The target is the PTS galactitol transporter subunit IIB: MAKKRVLVACGTSIATATHAANSVQDLAKDAGIEIETAQCKAAEIHGKIQTYSPHVIIAMTPVPDDLGVPTFNGVAFLSGIGLDQLKADILEELKKE

The starting binder is a nanobody: QVQLQESGGGLVQAGGSLRLSCAASGYSGSFDLMGWYRQAPGKEREFVAAISVDGSTGYADSVKGRFTISRDNAKNTVYLQMNSLKPEDTAVYYCAASRGYSIFKGMYWGQGTQVTVSS

Computed backbone of the complex, before any changes:
Amino acid sequence: MAKKRVLVACGTSIATATHAANSVQDLAKDAGIEIETAQCKAAEIHGKIQTYSPHVIIAMTPVPDDLGVPTFNGVAFLSGIGLDQLKADILEELKKE
Amino acid sequence: QVQLQESGGGLVQAGGSLRLSCAASGYSGSFDLMGWYRQAPGKEREFVAAISVDGSTGYADSVKGRFTISRDNAKNTVYLQMNSLKPEDTAVYYCAASRGYSIFKGMYWGQGTQVTVSS
Repeated sequence: MAKKRVLVACGTSIATATHAANSVQDLAKDAGIEIETAQCKAAEIHGKIQTYSPHVIIAMTPVPDDLGVPTFNGVAFLSGIGLDQLKADILEELKKE
Repeated sequence: QVQLQESGGGLVQAGGSLRLSCAASGYSGSFDLMGWYRQAPGKEREFVAAISVDGSTGYADSVKGRFTISRDNAKNTVYLQMNSLKPEDTAVYYCAASRGYSIFKGMYWGQGTQVTVSS
């Protein structure tokens, strides 16, 4: 079972990024998928992609288009709006080889 | 061509209120999601509030209980009622609209409106 790497990109709130990372960990755990998570500021995202090689990015603030990694808008973890769809989309990506 | 135009920003004393509006033009349907972000000097843009086409709302913890988002789907317009304003709320407020919930594709942004809260 290969671990997927999930990168959470945040603005100025560490608590917001930690909440999203915990939510993705819970989502993966409920689906029987092991993942690891890391966090970075949105301004550092290009460098972090190079060093961490994430399979999925969850962005809590706008990030550049076309990062070369599947990227999801994680605001639903805060707002609750569209959360079921966000979870389903993330899980679909995590299940890919 | 979709355009979002914010209005209602300005200078207000702490404890005061402001109401922001954002009208979308150049789109004939309703956006699935409309909302507000803000950016203070030297900081990254952050989520404030969102409202779905069906009226469901969500807020950042820092604004819960003080800010209220609403929308008029017929006018493609979203509003942000900001009460009990604090100096920490000082920022450029950006309107956002999208045709989806989980990806950034199809997300549109306004030009921003300045809100300044003085003590």

The site runs from a strand and loop at target residues A59 to V63, across the T71 to N73 strand, to a largely hydrophobic patch around V75 and I81. The nanobody's CDR3 loop covers much of it, with F104 in the middle, while framework residues Y37, F47 and W109 rest against target P62 or V75. Numbering is sequential along each chain and follows no antibody scheme.

All structures and binding outcomes here are computational estimates, and none has been measured. Each variant is made from the running best and compared with it.

What does G58F, a phenylalanine in place of a CDR2 glycine, do to the starting design?

Result: Predicted affinity falls sharply. Binder G58 only grazes target S79 and I81, and with phenylalanine there the calculation finds no reliable binding arrangement. Glycine has no side chain, so there may simply be no room for a ring.

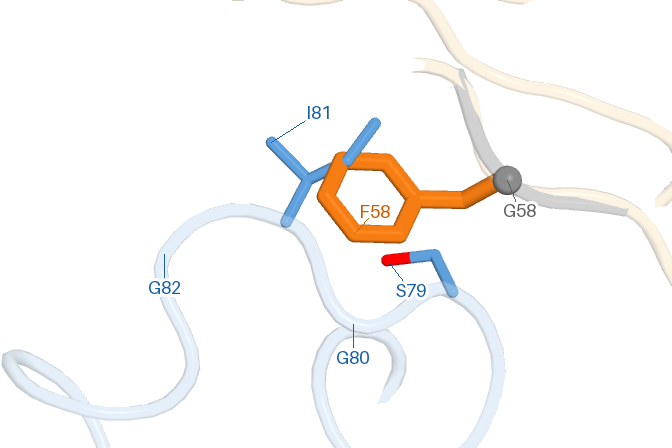
G58F is laid onto the earlier design's pose near target S79 and I81, with the old residue in gray, the new one in orange and target residues in blue. Throughout, dashed lines are the polar contacts of just the one model drawn; the discussion ignores those that don't recur across predictions.

What happens when F104N puts a small polar amide in place of a CDR3 ring?

Result: Predicted affinity is about the same, and the starting design stays. Binder F104 lies against target A59, T61, P62, F72 and N73. Asparagine gives up those contacts, but hydrogen-bonds to the backbone of target V63 and rests on T71, which may offset the loss.

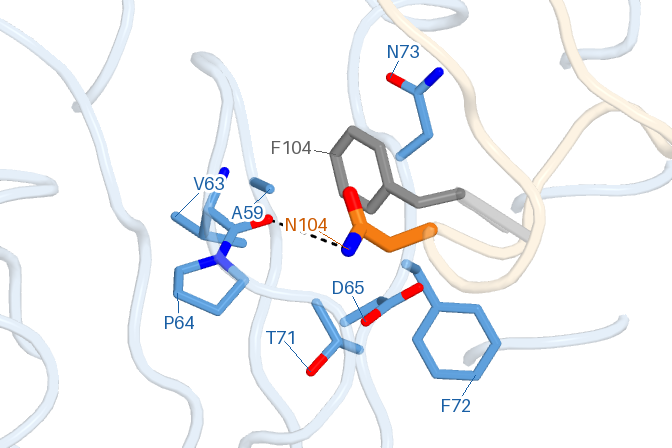
F104N is shown with target A59, V63, T71, F72 and N73.

How does CDR2 take S52Y and S56N together?

Result: The variant is expected to be a much weaker binder. Both serines sit at the edge of target I81, and the altered nanobody cannot be placed with confidence. Crowding by the tyrosine is plausible, but its effect cannot be separated from the asparagine's.

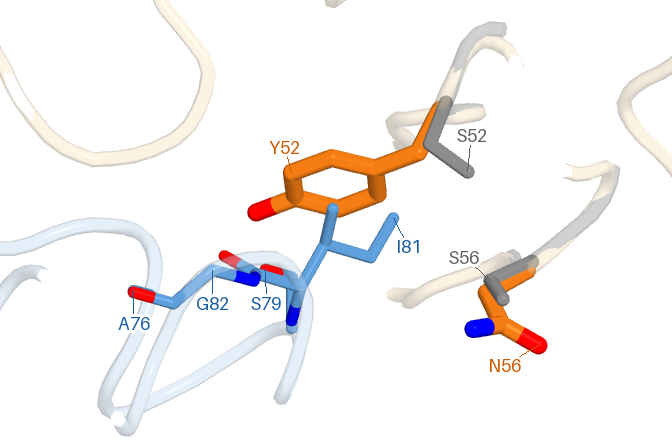
S52Y and S56N are overlaid on the earlier pose beside target S79, I81 and G82.

What about A50K and I51E, which bring opposite charges into CDR2?

Result: The calculation strongly disfavors the pair. Binder A50 and I51 are nonpolar and lightly touch target I81, and no dependable complex emerges once they are replaced. Charged groups are costly to strip of water, and an isoleucine offers them no partner, which may be the difficulty.

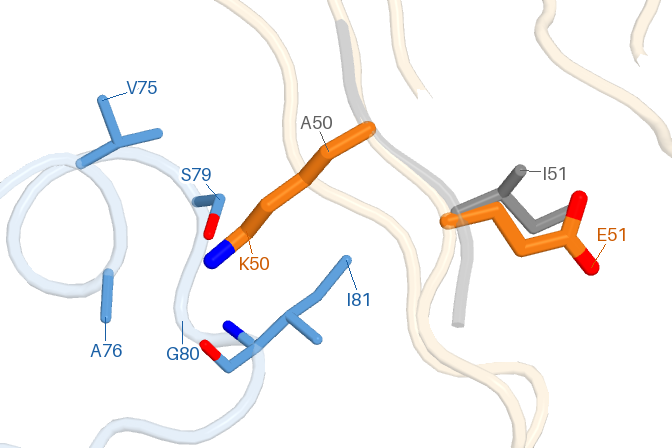
A50K and I51E are laid onto the earlier pose near target V75, S79 and I81.

How do S52H in CDR2 and Y101S in CDR3 fare as a pair?

Result: Predicted affinity is far lower. Binder Y101 covers target I81 and G82, with S52 just reaching I81, whereas the variant's placement is uncertain. Serine could hardly cover the same surface as tyrosine, and histidine adds bulk nearby, so either substitution may be responsible.

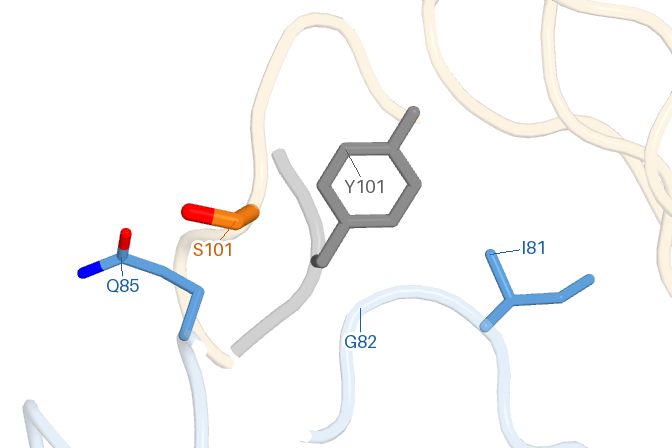
Y101S is shown with target I81, G82 and Q85.

What does an aliphatic side chain do in CDR2, with G58L?

Result: The predicted effect is strongly negative. The glycine's faint contact with target S79 and I81 again gives way to an unreliable model. Leucine and phenylalanine each do this alone, which suggests that position 58 needs either glycine's small size or its backbone freedom.

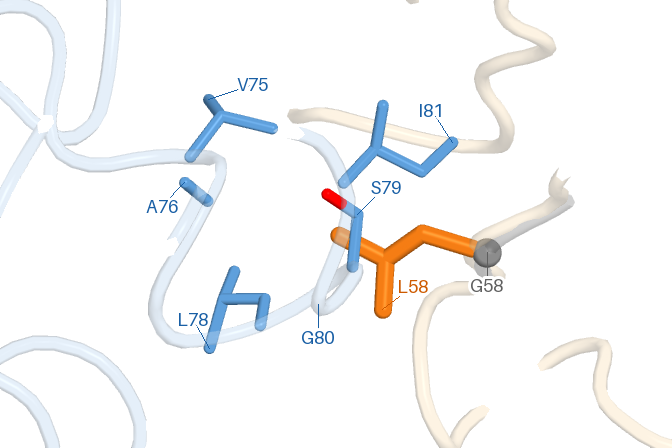
G58L is overlaid on the earlier pose near target L78, S79 and I81.

What follows from combining Y59H in CDR2 with S102Q in CDR3?

Result: Predicted affinity is essentially unchanged, and neither substitution is kept. Histidine loses the tyrosine's slight touch on target L78. Glutamine preserves the backbone hydrogen bond between binder position 102 and target N73, along with the packing on L86, but trades the bond and packing with D89 for contact with Q85. Binder I103 and F104 also leave target F72. The contacts do not explain why these losses cost so little.

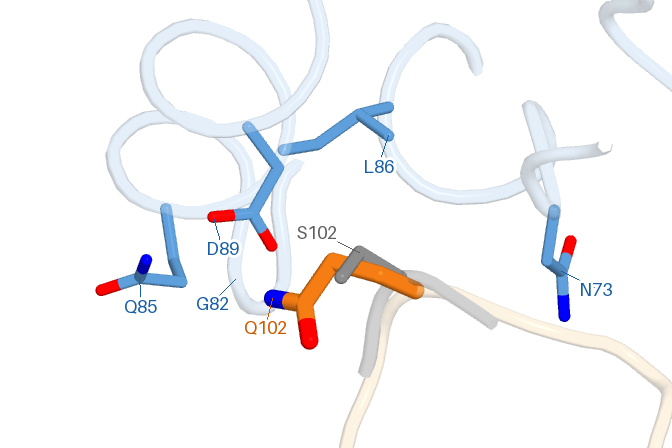
S102Q is shown among target N73, Q85, L86 and D89.

How does the nanobody respond to S52V in CDR2 with F104L in CDR3?

Result: Predicted affinity drops steeply. The substitutions put a branched side chain near target I81 and remove the ring lying on P62 and its neighbors, and no trustworthy pose remains. Since asparagine is tolerated at binder position 104, losing the ring is not a sufficient explanation. Leucine's shape, the valine or both could matter.

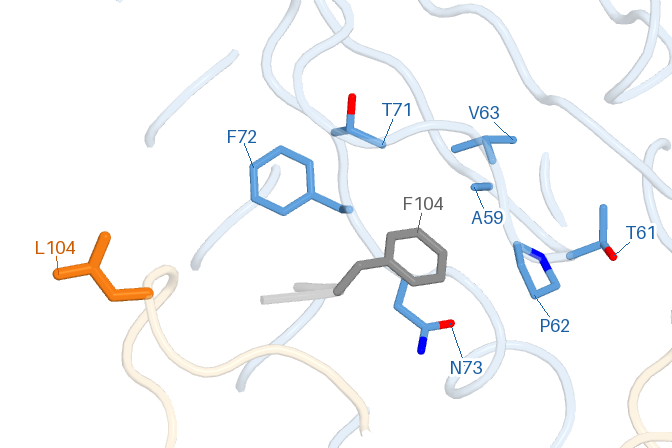
F104L is laid onto the earlier pose with target A59, T61, P62, F72 and N73.

What if F104W enlarges that CDR3 ring?

Result: Predicted affinity rises, and this variant becomes the running best. Tryptophan keeps the contacts with target A59, T61, P62 and N73, reaches M60 and V75, and hydrogen-bonds to the backbone of A59. Its indole offers a broader face than phenylalanine as well as an NH donor. Together these seem to outweigh what is lost: binder positions 103 and 104 no longer press on target F72, nor Y37 on V75.

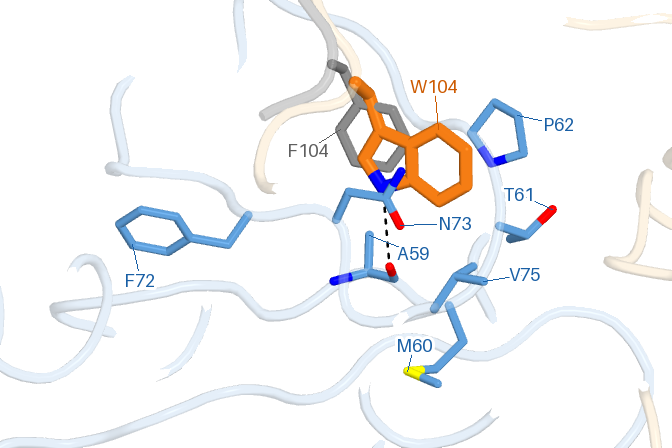
F104W is shown with target A59, M60, P62, N73 and V75.

With W104 in place, what do the conservative CDR3 substitutions S102T and K105R do?

Result: The variant is expected to be a weaker binder and is dropped. Threonine retains serine's hydrogen bonds to target N73 and D89 and its contact with L86, and adds Q85. Arginine settles against target D65, which lysine only skims. Nothing in these contacts accounts for the decline.

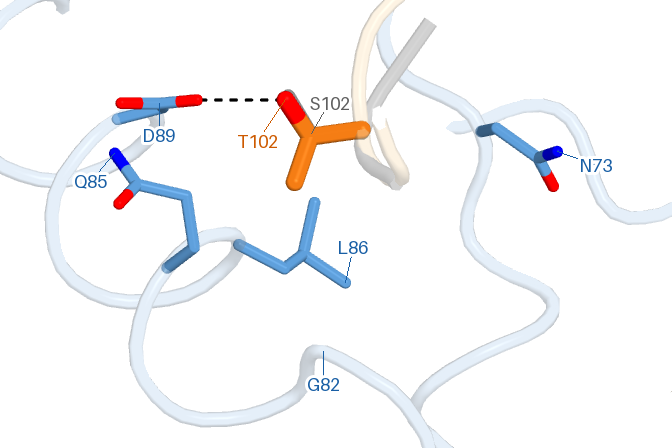
S102T is shown beside target N73, Q85, L86 and D89.

Over in CDR1, what is the effect of L33F?

Result: Predicted affinity is lower. Binder L33 sits against target I81, but the larger phenylalanine hardly meets it, and framework F47 loses contact with target L78. Both side chains are hydrophobic, so the likely difference is shape, with a flat ring fitting less well than branched leucine.

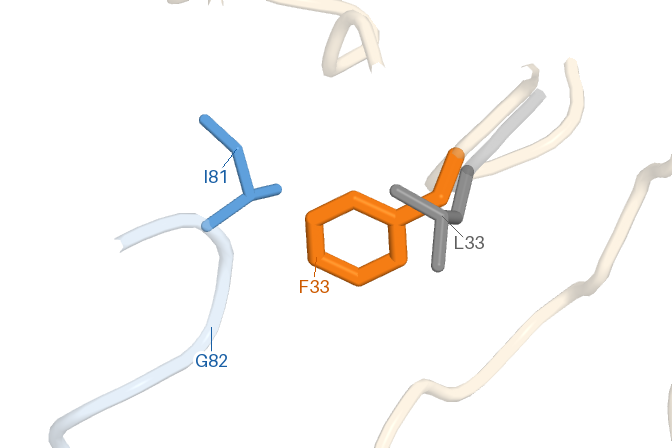
L33F is shown next to target I81 and G82.

Does it matter if I103N makes a hydrophobic CDR3 residue polar?

Result: The predicted effect is neutral, and isoleucine stays. In the running best, binder I103 only brushes target T71 and N73, and asparagine likewise brushes N73. There seems to be little packing here to lose.

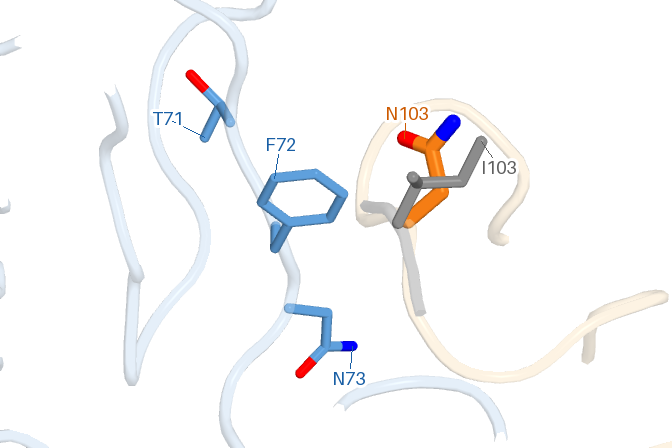
I103N is shown with target T71, F72 and N73.

What comes of pairing I103L with K105R in CDR3?

Result: The calculation favors this variant, and both substitutions join W104 in the running best. Leucine branches farther from the backbone than isoleucine and restores packing against target F72. Arginine, like the lysine before it, makes only glancing contact with target D65. The contacts point toward leucine, although neither substitution is tested alone.

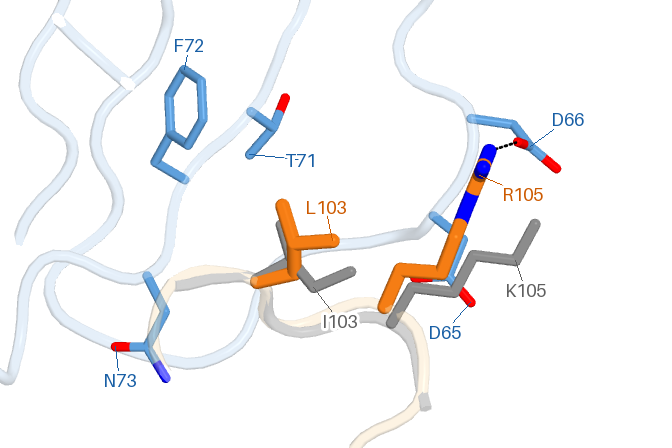
I103L and K105R are shown with target D65, T71, F72 and N73.

How do two phenylalanines fare, S52F in CDR2 and R105F in CDR3?

Result: Predicted affinity is much lower. Binder S52 and R105 lie at the fringes of target I81 and D65 respectively, and the variant has no convincing bound position. A ring may crowd position 52, and an acidic neighbor may suit phenylalanine less than arginine, but the two effects are entangled.

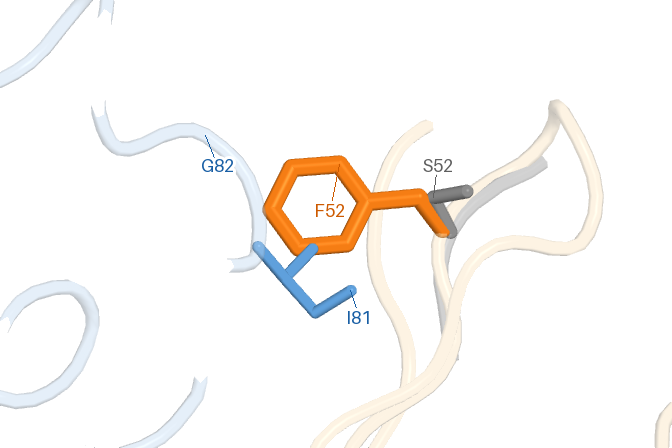
S52F is overlaid on the earlier pose beside target I81 and G82.

What about S52D in CDR2 together with G106S in CDR3?

Result: Predicted affinity is higher, and both substitutions are carried forward. Aspartate makes fuller contact with target I81 than serine does, while binder position 106 has no lasting target contact before or after. An acid is an unexpected partner for isoleucine, though a short one might lean on it while keeping its charge in water. Serine could also stiffen CDR3, so the credit remains open.

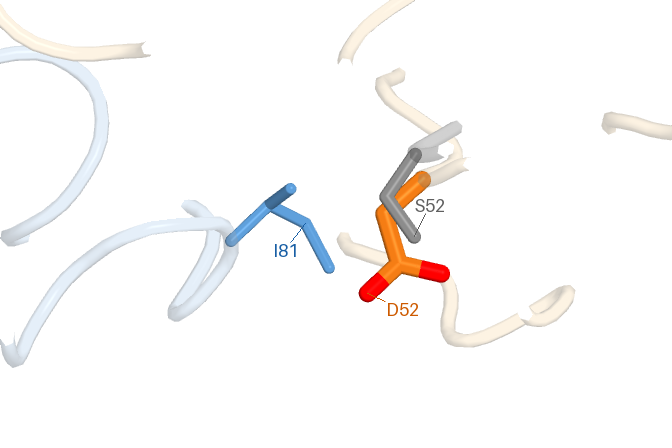
S52D is shown with target I81.

What happens when W104Y exchanges one CDR3 aromatic for another?

Result: Predicted affinity falls a long way. Tyrosine keeps target A59, P62 and N73 as neighbors, but loses the A59 hydrogen bond and the packing on M60, T61 and V75. It instead meets target V63, T71 and F72, bonding to the backbones of V63 and T71, while binder M107 gains contact with N73. These apparently cannot replace the indole's particular fit.

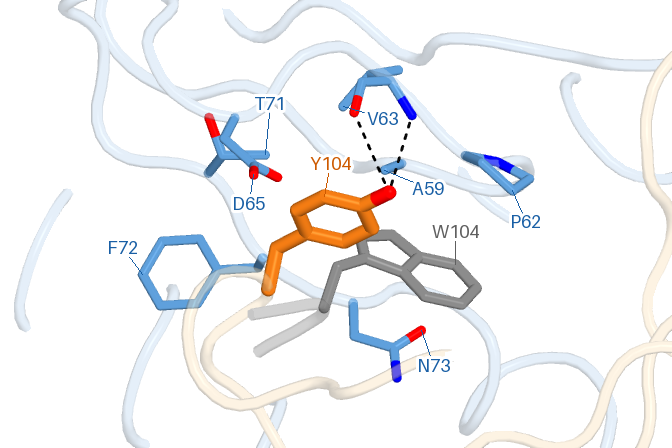
W104Y is shown among target A59, P62, V63, T71 and F72.

How does CDR3 take a ring in place of serine, with S102Y?

Result: The variant is strongly disfavored by the calculation. The backbone bond to target N73 and the contact with L86 survive, and tyrosine reaches G82 and Q85, hydrogen-bonding to the G82 backbone. However, it loses target D89, and binder L103 comes off F72. The S102Q variant has similar losses with no net penalty, so the ring's bulk may be what unsettles this version of the loop.

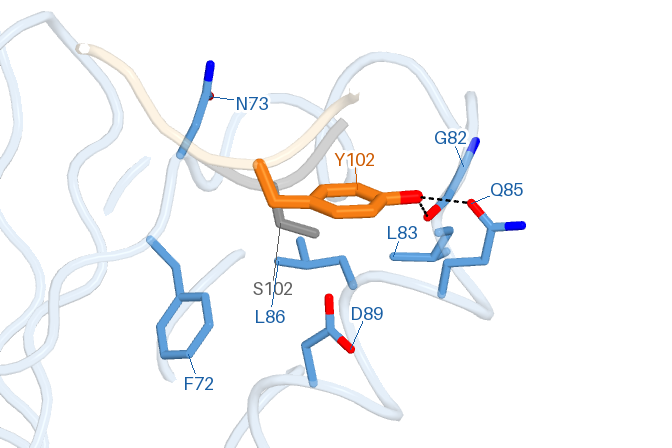
S102Y is shown with target F72, N73, G82, Q85, L86 and D89.

The best design overall carries S52D, I103L, F104W, K105R and G106S. It is expected to be a much stronger binder than the start, and its interface is modelled with confidence.

Its sequence is: QVQLQESGGGLVQAGGSLRLSCAASGYSGSFDLMGWYRQAPGKEREFVAAIDVDGSTGYADSVKGRFTISRDNAKNTVYLQMNSLKPEDTAVYYCAASRGYSLWRSMYWGQGTQVTVSS

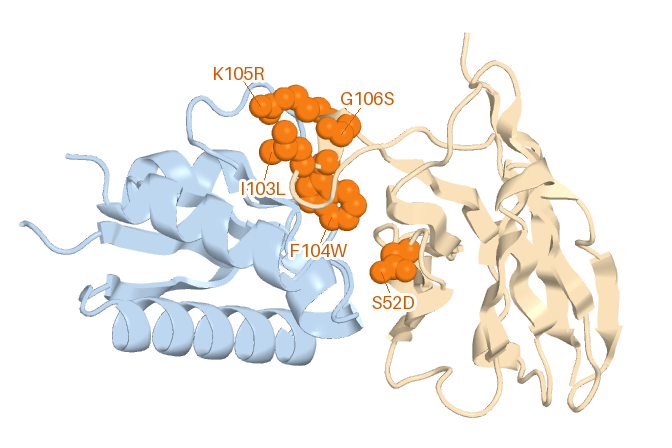
The final complex has the target in pale blue and the binder in pale orange, with side chains that differ from the start as orange spheres.

The predictions favor a binder anchored by CDR3. Tryptophan at position 104 is the clearest preference, spanning target A59 to P62, N73 and V75 and bonding to the A59 backbone. Beside it, a small serine at 102 bonds to target N73 and D89, and leucine at 103, favored together with R105, covers F72.

Around target I81, the favored arrangement is binder L33, A50, Y101 and a short D52, the last tested only alongside S106. The framework completes the modelled interface, with aromatic Y37, F47 and W109 on the target's P62 and V75 to S79 surface, and K43 to R45 reaching G11, T12, T61 and P62. Those framework positions are never varied.

The calculations argue against bulky residues at binder position 58, phenylalanine at 33, and tyrosine at 102 or 104. Paired substitutions also cast doubt on rings or valine at 52 and on charges at 50 and 51. Above all, they favor a large indole near target A59 and compact CDR2 side chains facing target I81.